The target is a BolA family transcriptional regulator from unclassified Pelagibacteraceae.

Target sequence: MINCMNLEKIKNLLINISQFEIIKIIDNSSSHASHKGVQGLLNNLTHVEIHVKNPNNLNRLDIHRQIYNNLNSEIELGLHSIEIKILKN

Starting minibinder: QSLFPGSSDEEIGEKSLSIFQRGRKKLSPENWEDIKHMFINNFGSLVEDLSGEEKFEKAIKDPEVLLEVYKAGSAMLEKILRRILALV

A model of the two together, with the target as the first chain:
Amino acid sequence: MINCMNLEKIKNLLINISQFEIIKIIDNSSSHASHKGVQGLLNNLTHVEIHVKNPNNLNRLDIHRQIYNNLNSEIELGLHSIEIKILKN
Amino acid sequence: QSLFPGSSDEEIGEKSLSIFQRGRKKLSPENWEDIKHMFINNFGSLVEDLSGEEKFEKAIKDPEVLLEVYKAGSAMLEKILRRILALV
């Protein structure tokens, strides 16, 4: 449940992006995380993977910039990795 | 707050480079590996096909590359740089 709420927060932060499509947001925190020091705490979102479609053929730098700029607050709170995969059209 | 208030683009690239070189010199191998992985995970697809340690090492020695990375994700690059500064 808490991980679902964290991913919904990410989805809502990206909701105003219109130049490309967010297809999927995956929480990869457990595959890269150490659970040291988080005993008894809810997991913070540290690693996300975002799949996008780029029908308008935007520059990859622009896609990265838009996603990262919209997630600045999460980066300050603990998000360490945002992996962007541009899917085939 | 910004790590580079009032800095020109050229200064941002050069200051970022300086911080990475301090980290390379001062950090333990384990901490340096963490910095490298954080950089590659976030920016590897932007900086040529960054497919290994050699390309990371080349990127952090080029202030123009670091400026381009900064423009693509300034908050994340500053997070990496602040982590280096906290550990040296």
């Amino acid at each position: 449940m808490i991980n679902c709420m964290n991913l919904e927060k990410i989805k809502n932060l990206l909701i105003n992006i219109s130049q490309f499509e967010i297809i999927k947001i995956i929480d990869n925190s457990s595959s890269h995380a150490s659970h040291k020091g988080v005993q008894g705490l809810l997991n913070n979102l540290t690693h996300v993977e975002i799949h996008v479609k780029n029908p308008n053929n935007l520059n990859r730098l622009d896609i990265h910039r838009q996603i990262y700029n919209n997630l600045n607050s999460e980066i300050e709170l603990g998000l360490h990795s945002i992996e962007i995969k541009i899917l085939k059209n | 707050q910004s790590l580079f208030p009032g800095s020109s683009d050229e200064e941002i690239g050069e200051k970022s480079l300086s911080i990475f070189q301090r980290g390379r010199k001062k950090l333990s191998p384990e901490n340096w590996e963490d910095i490298k992985h954080m950089f590659i995970n976030n920016f590897g697809s932007l900086v040529e096909d960054l497919s290994g340690e050699e390309k990371f090492e080349k990127a952090i020695k080029d202030p123009e590359v670091l400026l381009e990375v900064y423009k693509a994700g300034s908050a994340m690059l500053e997070k990496i740089l602040r982590r280096i500064l906290a550990l040296v």

All structures and binding effects described here come from computation, not from experiment.

What happens when the starting binder takes three substitutions: leucine 46 to tryptophan, glutamate 68 to isoleucine and methionine 76 to valine? Leu46 rests on target Leu61 and His64, Glu68 grazes target Leu61, and Met76 sits among target Tyr68, Ile75, His80 and Ile82.

Prediction: The variant ranks far lower and has no reliable bound structure. Tryptophan may be too bulky, or valine too short, but the effects cannot be separated. The starting design remains the template, the best design so far, on which each variant is built.

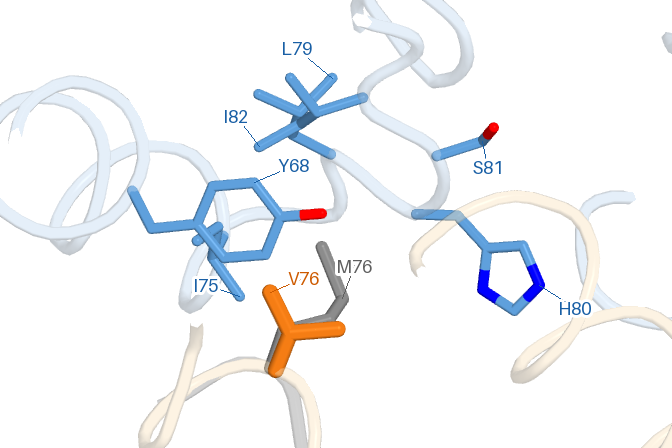
Methionine 76 to valine near target Tyr68, Ile75, His80 and Ile82, with the old side chain gray, the new one orange and the target's residues blue. Throughout, dashed lines are the polar contacts of just the one model drawn; the description keeps to bonds found in a majority of the models.

What about glycine 73 to serine, methionine 76 to lysine and lysine 79 to valine? Gly73, in a binder loop, brushes target Tyr68. On helix 5, Met76 covers the target patch around Ile75 and Ile82, while Lys79 hydrogen-bonds to the backbone of target Ile75 and Leu79.

Prediction: The modelled interaction gets much weaker, and the binder cannot be placed with confidence. A charge in a largely nonpolar patch and the loss of Lys79's hydrogen bonds are both plausible causes.

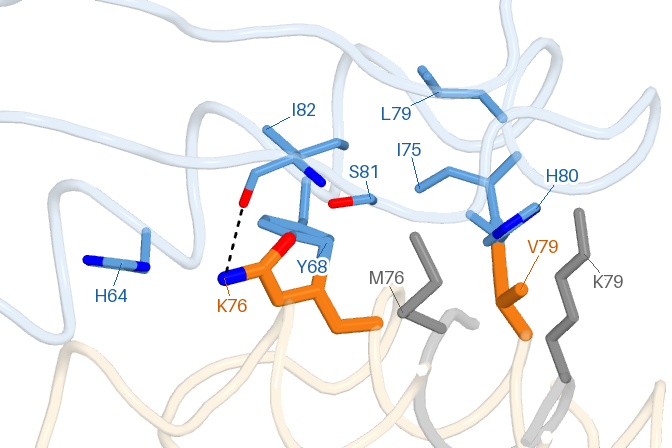
Methionine 76 to lysine and lysine 79 to valine, with target Tyr68, Ile75, Leu79 and His80.

How does glycine 73 to serine fare alone, at the edge of target Tyr68?

Prediction: It ranks lower than the template. Ser73 presses against target Tyr68, while binder Met76 loses contact with target Ile82. The added side chain may shift the local packing, though that shift need not be the cause of the drop.

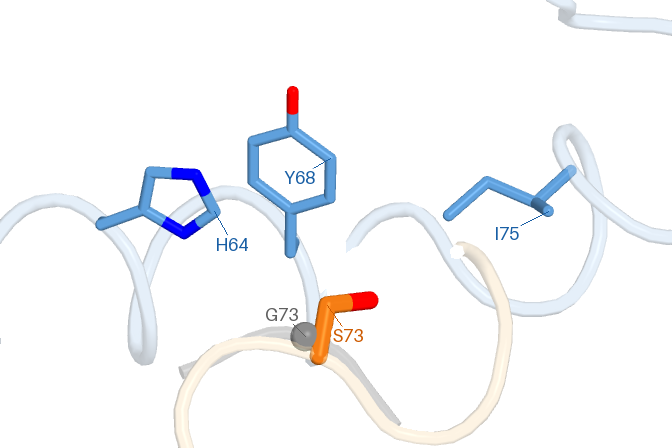
Glycine 73 to serine, with target His64, Tyr68 and Ile75.

What follows from asparagine 42 to aspartate, glutamate 68 to lysine and arginine 83 to methionine? Asn42, on helix 2, lies against target Tyr68 and Ser81 and hydrogen-bonds to that tyrosine and to the backbone of target His80 and Ile82. Glu68 and Arg83 lightly touch target Leu61 and His80, respectively.

Prediction: The combination is computed to be highly unfavorable, with no dependable binding mode. Aspartate cannot donate hydrogen bonds as asparagine does, which could break the network, although the other substitutions may contribute.

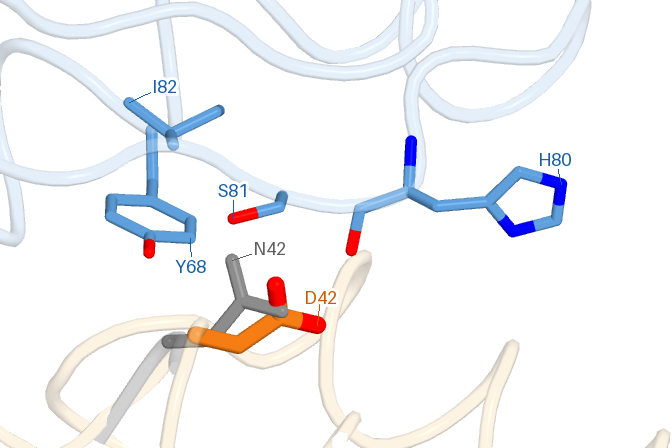
Asparagine 42 to aspartate, overlaid on the earlier design's pose, with target Tyr68, His80, Ser81 and Ile82.

What does asparagine 41 to phenylalanine do? Asn41, on helix 2, only skims the target strand at Ser81, Ile82 and Glu83.

Prediction: This variant underperforms badly in silico, and its placement is uncertain. Such faint original contacts do not explain the loss, but there may be no room for a large ring beside the strand.

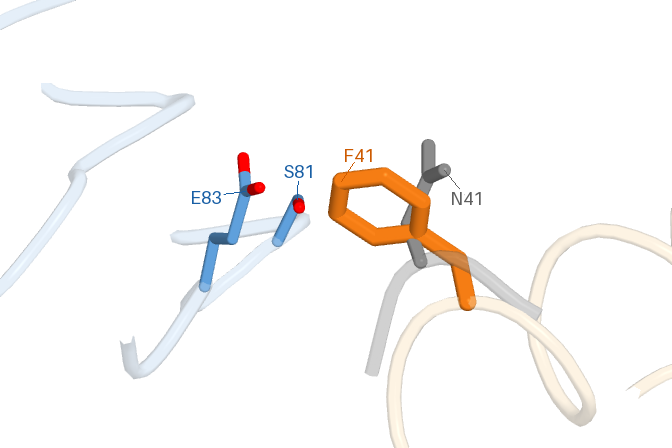
Asparagine 41 to phenylalanine, with target Ser81 and Glu83.

And methionine 38 to glutamine? Met38, also on helix 2, leans on target His80.

Prediction: The modelled interaction gets much stronger, and this variant becomes the template. Gln38 keeps the packing and adds hydrogen bonds to both the side chain and the backbone of target His80. Elsewhere, binder Glu30 gains packing and a salt bridge with target Lys36. An amide with roughly methionine's reach probably suits the polar groups of this target loop.

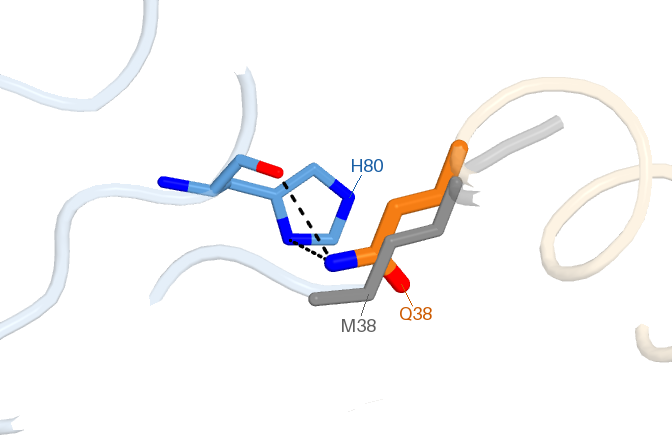
Methionine 38 to glutamine, with target His80.

What comes of aspartate 34 to tyrosine, glycine 73 to tyrosine and lysine 79 to tyrosine? Asp34 skirts target His35, Lys36 and Gly37, Gly73 brushes target Tyr68, and Lys79 bonds to the target backbone at Ile75 and Leu79.

Prediction: Together they rank far below the new template and yield no trustworthy complex. Three added rings may crowd the interface, but none can be singled out.

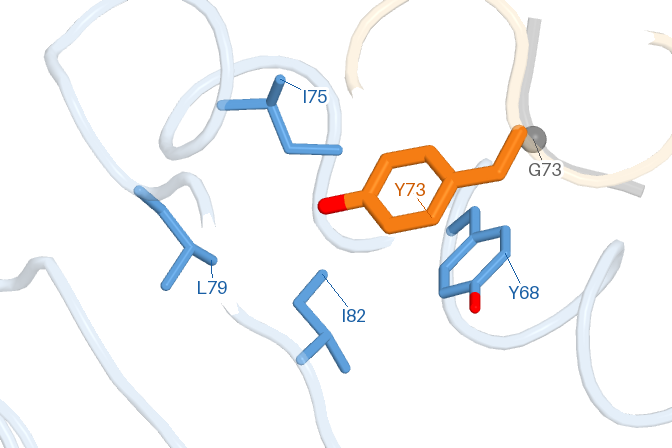
Glycine 73 to tyrosine, with target Tyr68, Ile75, Leu79 and Ile82.

How does the binder respond to lysine 71 to glutamate? Lys71, on helix 4, makes marginal contact with target Arg65.

Prediction: The ranking is about the same, so the template keeps its lysine. Glu71 hydrogen-bonds to target Arg65 through its own backbone. No salt bridge appears, which may be why the opposite charge brings no gain.

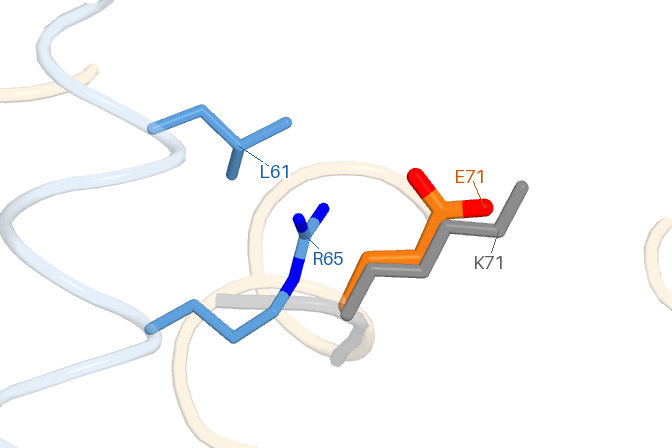
Lysine 71 to glutamate, with target Leu61 and Arg65.

What is the effect of serine 45 to glycine? Ser45, on helix 2, uses its backbone to hydrogen-bond to target Arg60.

Prediction: The substitution is computed to be roughly neutral and is not kept. Gly45 makes the same bond, which needs no side chain and likely explains the tolerance. Binder Glu30 loses its packing against target Lys36 at no evident cost.

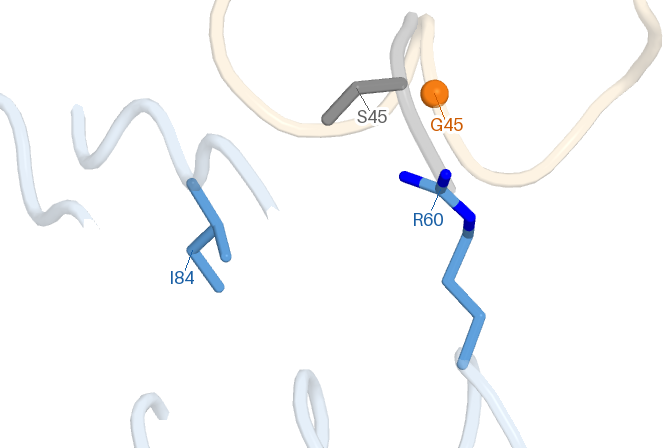
Serine 45 to glycine, with target Arg60 and Ile84.

What does lysine 79 to tyrosine do by itself, where Lys79 hydrogen-bonds to the backbone of target Ile75 and Leu79?

Prediction: The variant ranks far lower. Tyr79 trades those bonds for packing and a hydrogen bond with target His80, and binder Gln38 loses its bond to that histidine's side chain. Binder Glu30 also parts from target Lys36, while binder Phe43 gains contact with target Tyr68. The tyrosine seems both to give up a useful anchor and to compete with Gln38.

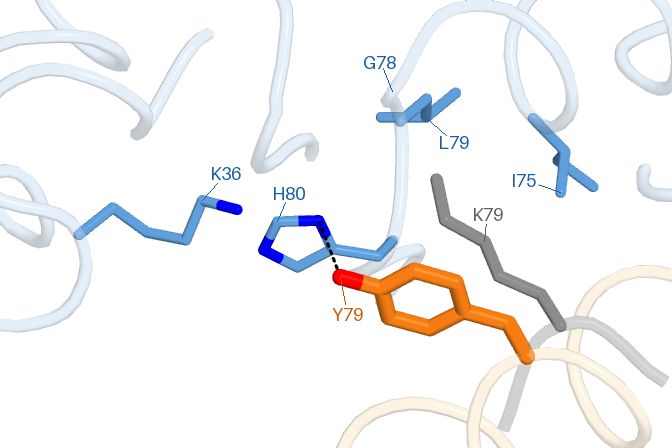
Lysine 79 to tyrosine, with target Lys36, Ile75, Leu79 and His80.

How do leucine 46 to glutamine, valine 47 to asparagine and methionine 76 to phenylalanine fare together? Leu46 lies against target Arg60, Leu61 and His64, loop residue Val47 has no consistent contact, and Met76 nestles among target Tyr68, Ile75, His80 and Ile82.

Prediction: They underperform by a wide margin in silico, leaving the bound arrangement unresolved. Glutamine may spoil nonpolar packing, and a rigid ring may not fit where flexible methionine does, but neither is tested alone.

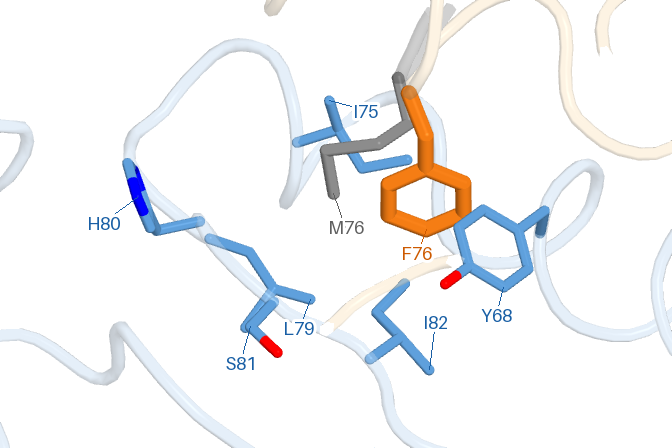
Methionine 76 to phenylalanine, overlaid on the earlier design's pose, with target Tyr68, Ile75, His80 and Ile82.

What about lysine 79 to alanine, again at the position that bonds to the backbone of target Ile75 and Leu79?

Prediction: The modelled interaction gets weaker. Ala79 hardly reaches target Ile75. Binder Ala75 gains contact with target Asn72, but binder Asn42 loses its packing against target Ser81, and binder Ser45 its bond to target Arg60. Lysine's bonds probably matter, and alanine may cost less than tyrosine because it leaves Gln38 undisturbed.

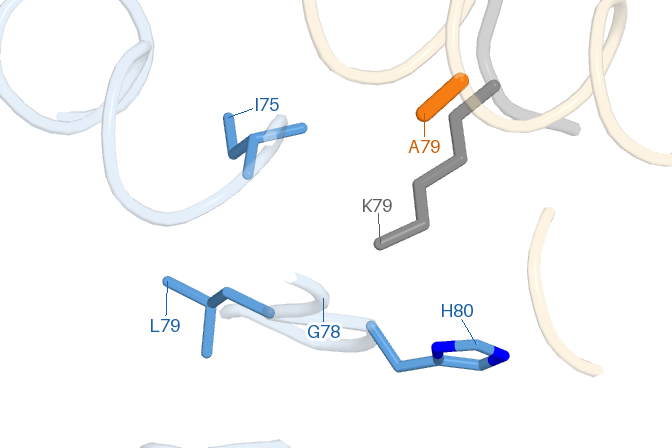
Lysine 79 to alanine, with target Ile75, Gly78, Leu79 and His80.

What happens with arginine 83 to glutamine? In this template Arg83, on helix 5, lies against target His80.

Prediction: This single substitution is computed to be very unfavorable, and no convincing complex emerges. Arginine's length or charge may be needed beside the histidine, though that contact does not fully explain so large a loss.

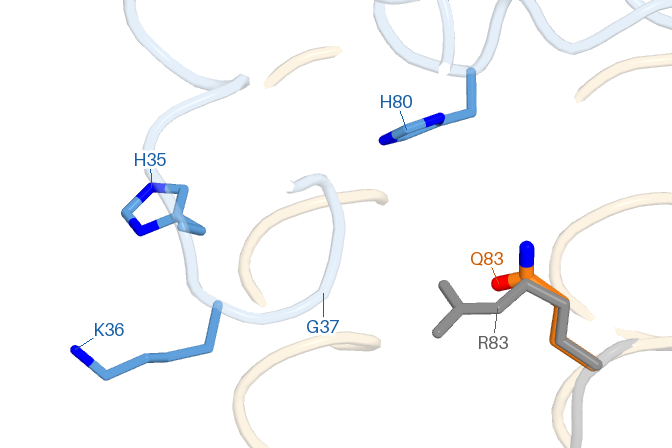
Arginine 83 to glutamine, with target His35, Lys36, Gly37 and His80.

What if helix 2 takes glutamine 38 to asparagine, asparagine 42 to arginine and phenylalanine 43 to methionine? Gln38 hydrogen-bonds to target His80, Asn42 bonds to target His64, Tyr68, His80 and Ile82, and Phe43 rests on target His64.

Prediction: The result ranks far lower, with no settled position on the target. Asparagine may fall short of the histidine, and arginine may be too long for Asn42's site, but their shares of the loss are unknown.

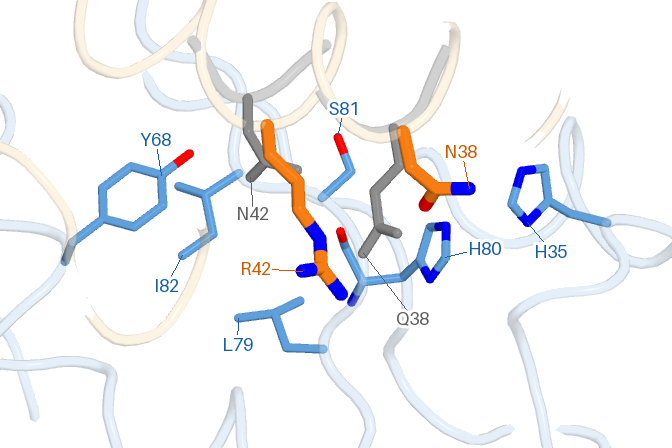
Asparagine 42 to arginine and glutamine 38 to asparagine, overlaid on the earlier design's pose, with target Tyr68, His80, Ser81 and Ile82.

What comes of isoleucine 40 to valine, valine 47 to serine and alanine 75 to leucine? Neither Ile40, on helix 2, nor Val47 touches the target consistently, while Ala75, on helix 5, sits against target Ile75.

Prediction: The variant outperforms the template in silico and replaces it. Leu75 spans target Asn72, Ile75 and Glu76, Ser47 grazes target Arg60, and Val40 makes no lasting contact. Binder Glu48 now rests on target Arg60, while binder Glu30 loses its contacts with target Lys36. Leucine's broader coverage of the target helix is a plausible reason, but the gain belongs to the three substitutions as a set.

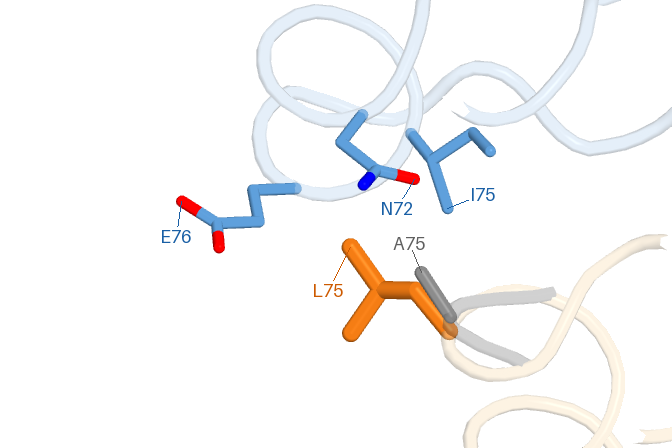
Alanine 75 to leucine, with target Asn72, Ile75 and Glu76.

How does serine 8 to threonine fare? Ser8 lies in a binder loop without regular target contact.

Prediction: It ranks about level with the template and is not adopted. Thr8 also stays off the target, so its extra methyl group presumably has little to act on.

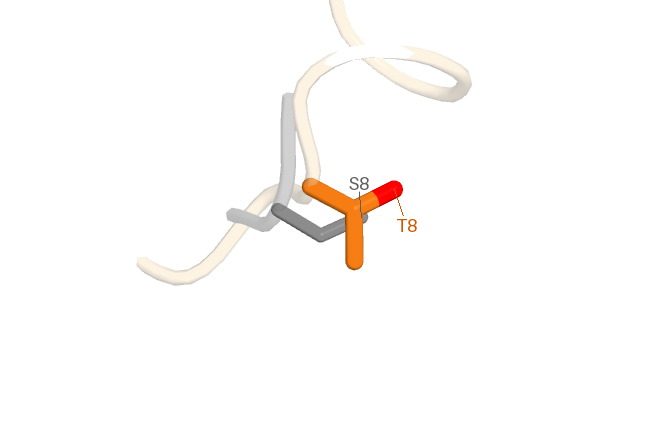
Serine 8 to threonine, with no target residue near enough to draw.

What if serine 8 to threonine is joined by arginine 22 to glutamate and glycine 73 to serine? Ser8 and Arg22, the latter on helix 1, lack stable target contacts, and Gly73 brushes target Tyr68.

Prediction: The modelled interaction is essentially unchanged, and the template stands. Thr8 and Glu22 stay off the interface. Ser73 again presses on target Tyr68 as binder Met76 loses target Ile82. Binder Lys71 gains a backbone hydrogen bond to target Arg65, and binder Glu48 leaves target Arg60. The earlier penalty for Ser73 is not seen, so its cost may depend on the template or the accompanying substitutions.

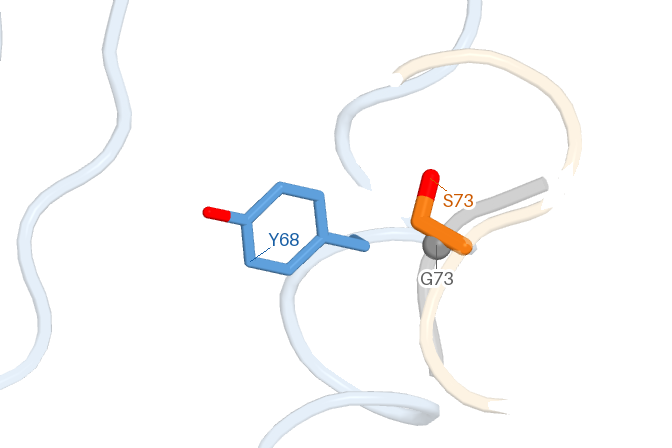
Glycine 73 to serine, with target Tyr68.

The best design overall ranks far higher than the start and has a confidently predicted interface. It carries methionine 38 to glutamine, isoleucine 40 to valine, valine 47 to serine and alanine 75 to leucine.

Its sequence: QSLFPGSSDEEIGEKSLSIFQRGRKKLSPENWEDIKHQFVNNFGSLSEDLSGEEKFEKAIKDPEVLLEVYKAGSLMLEKILRRILALV

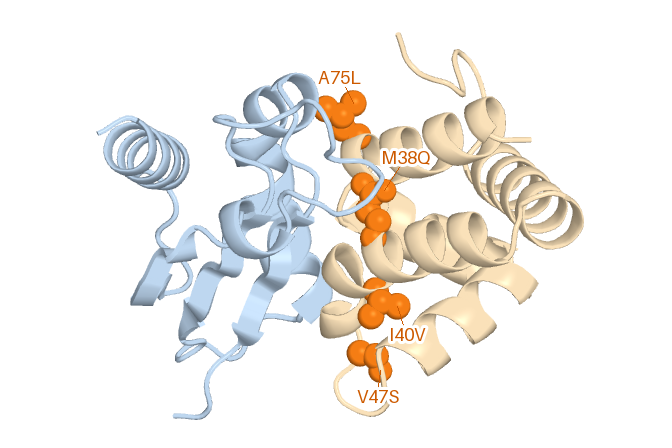
The whole final complex, with the target pale blue, the binder pale orange and the side chains that differ from the start as orange spheres.

What, then, does this target want from a binder?

The predictions favor well-placed hydrogen bonds around a nonpolar center. On binder helix 2, that means amides: Gln38 for target His80, the clearest single gain, and Asn42 for target Tyr68 and the backbone of target His80 and Ile82. On helix 5, they favor Lys79 reaching the target backbone at Ile75 and Leu79, and a long Arg83 beside target His80. Packing comes from flexible Met76 among target Tyr68, Ile75, His80 and Ile82, from Leu46 on target Leu61 and His64, and from Leu75 across target Asn72, Ile75 and Glu76. The preferences at binder positions 42, 46, 75 and 76 are less certain, since each changes only alongside others.

At the rim, binder Glu48 and Glu68 rest on target Arg60 and Leu61, respectively. Binder Ser45 bonds to target Arg60, His64 and Ile84, though an earlier template tolerates glycine there. The predictions argue against an aromatic ring at binder position 41 or 79, against shortening Lys79 or Arg83, and against adding a contact at the expense of the hydrogen bonds around target His80.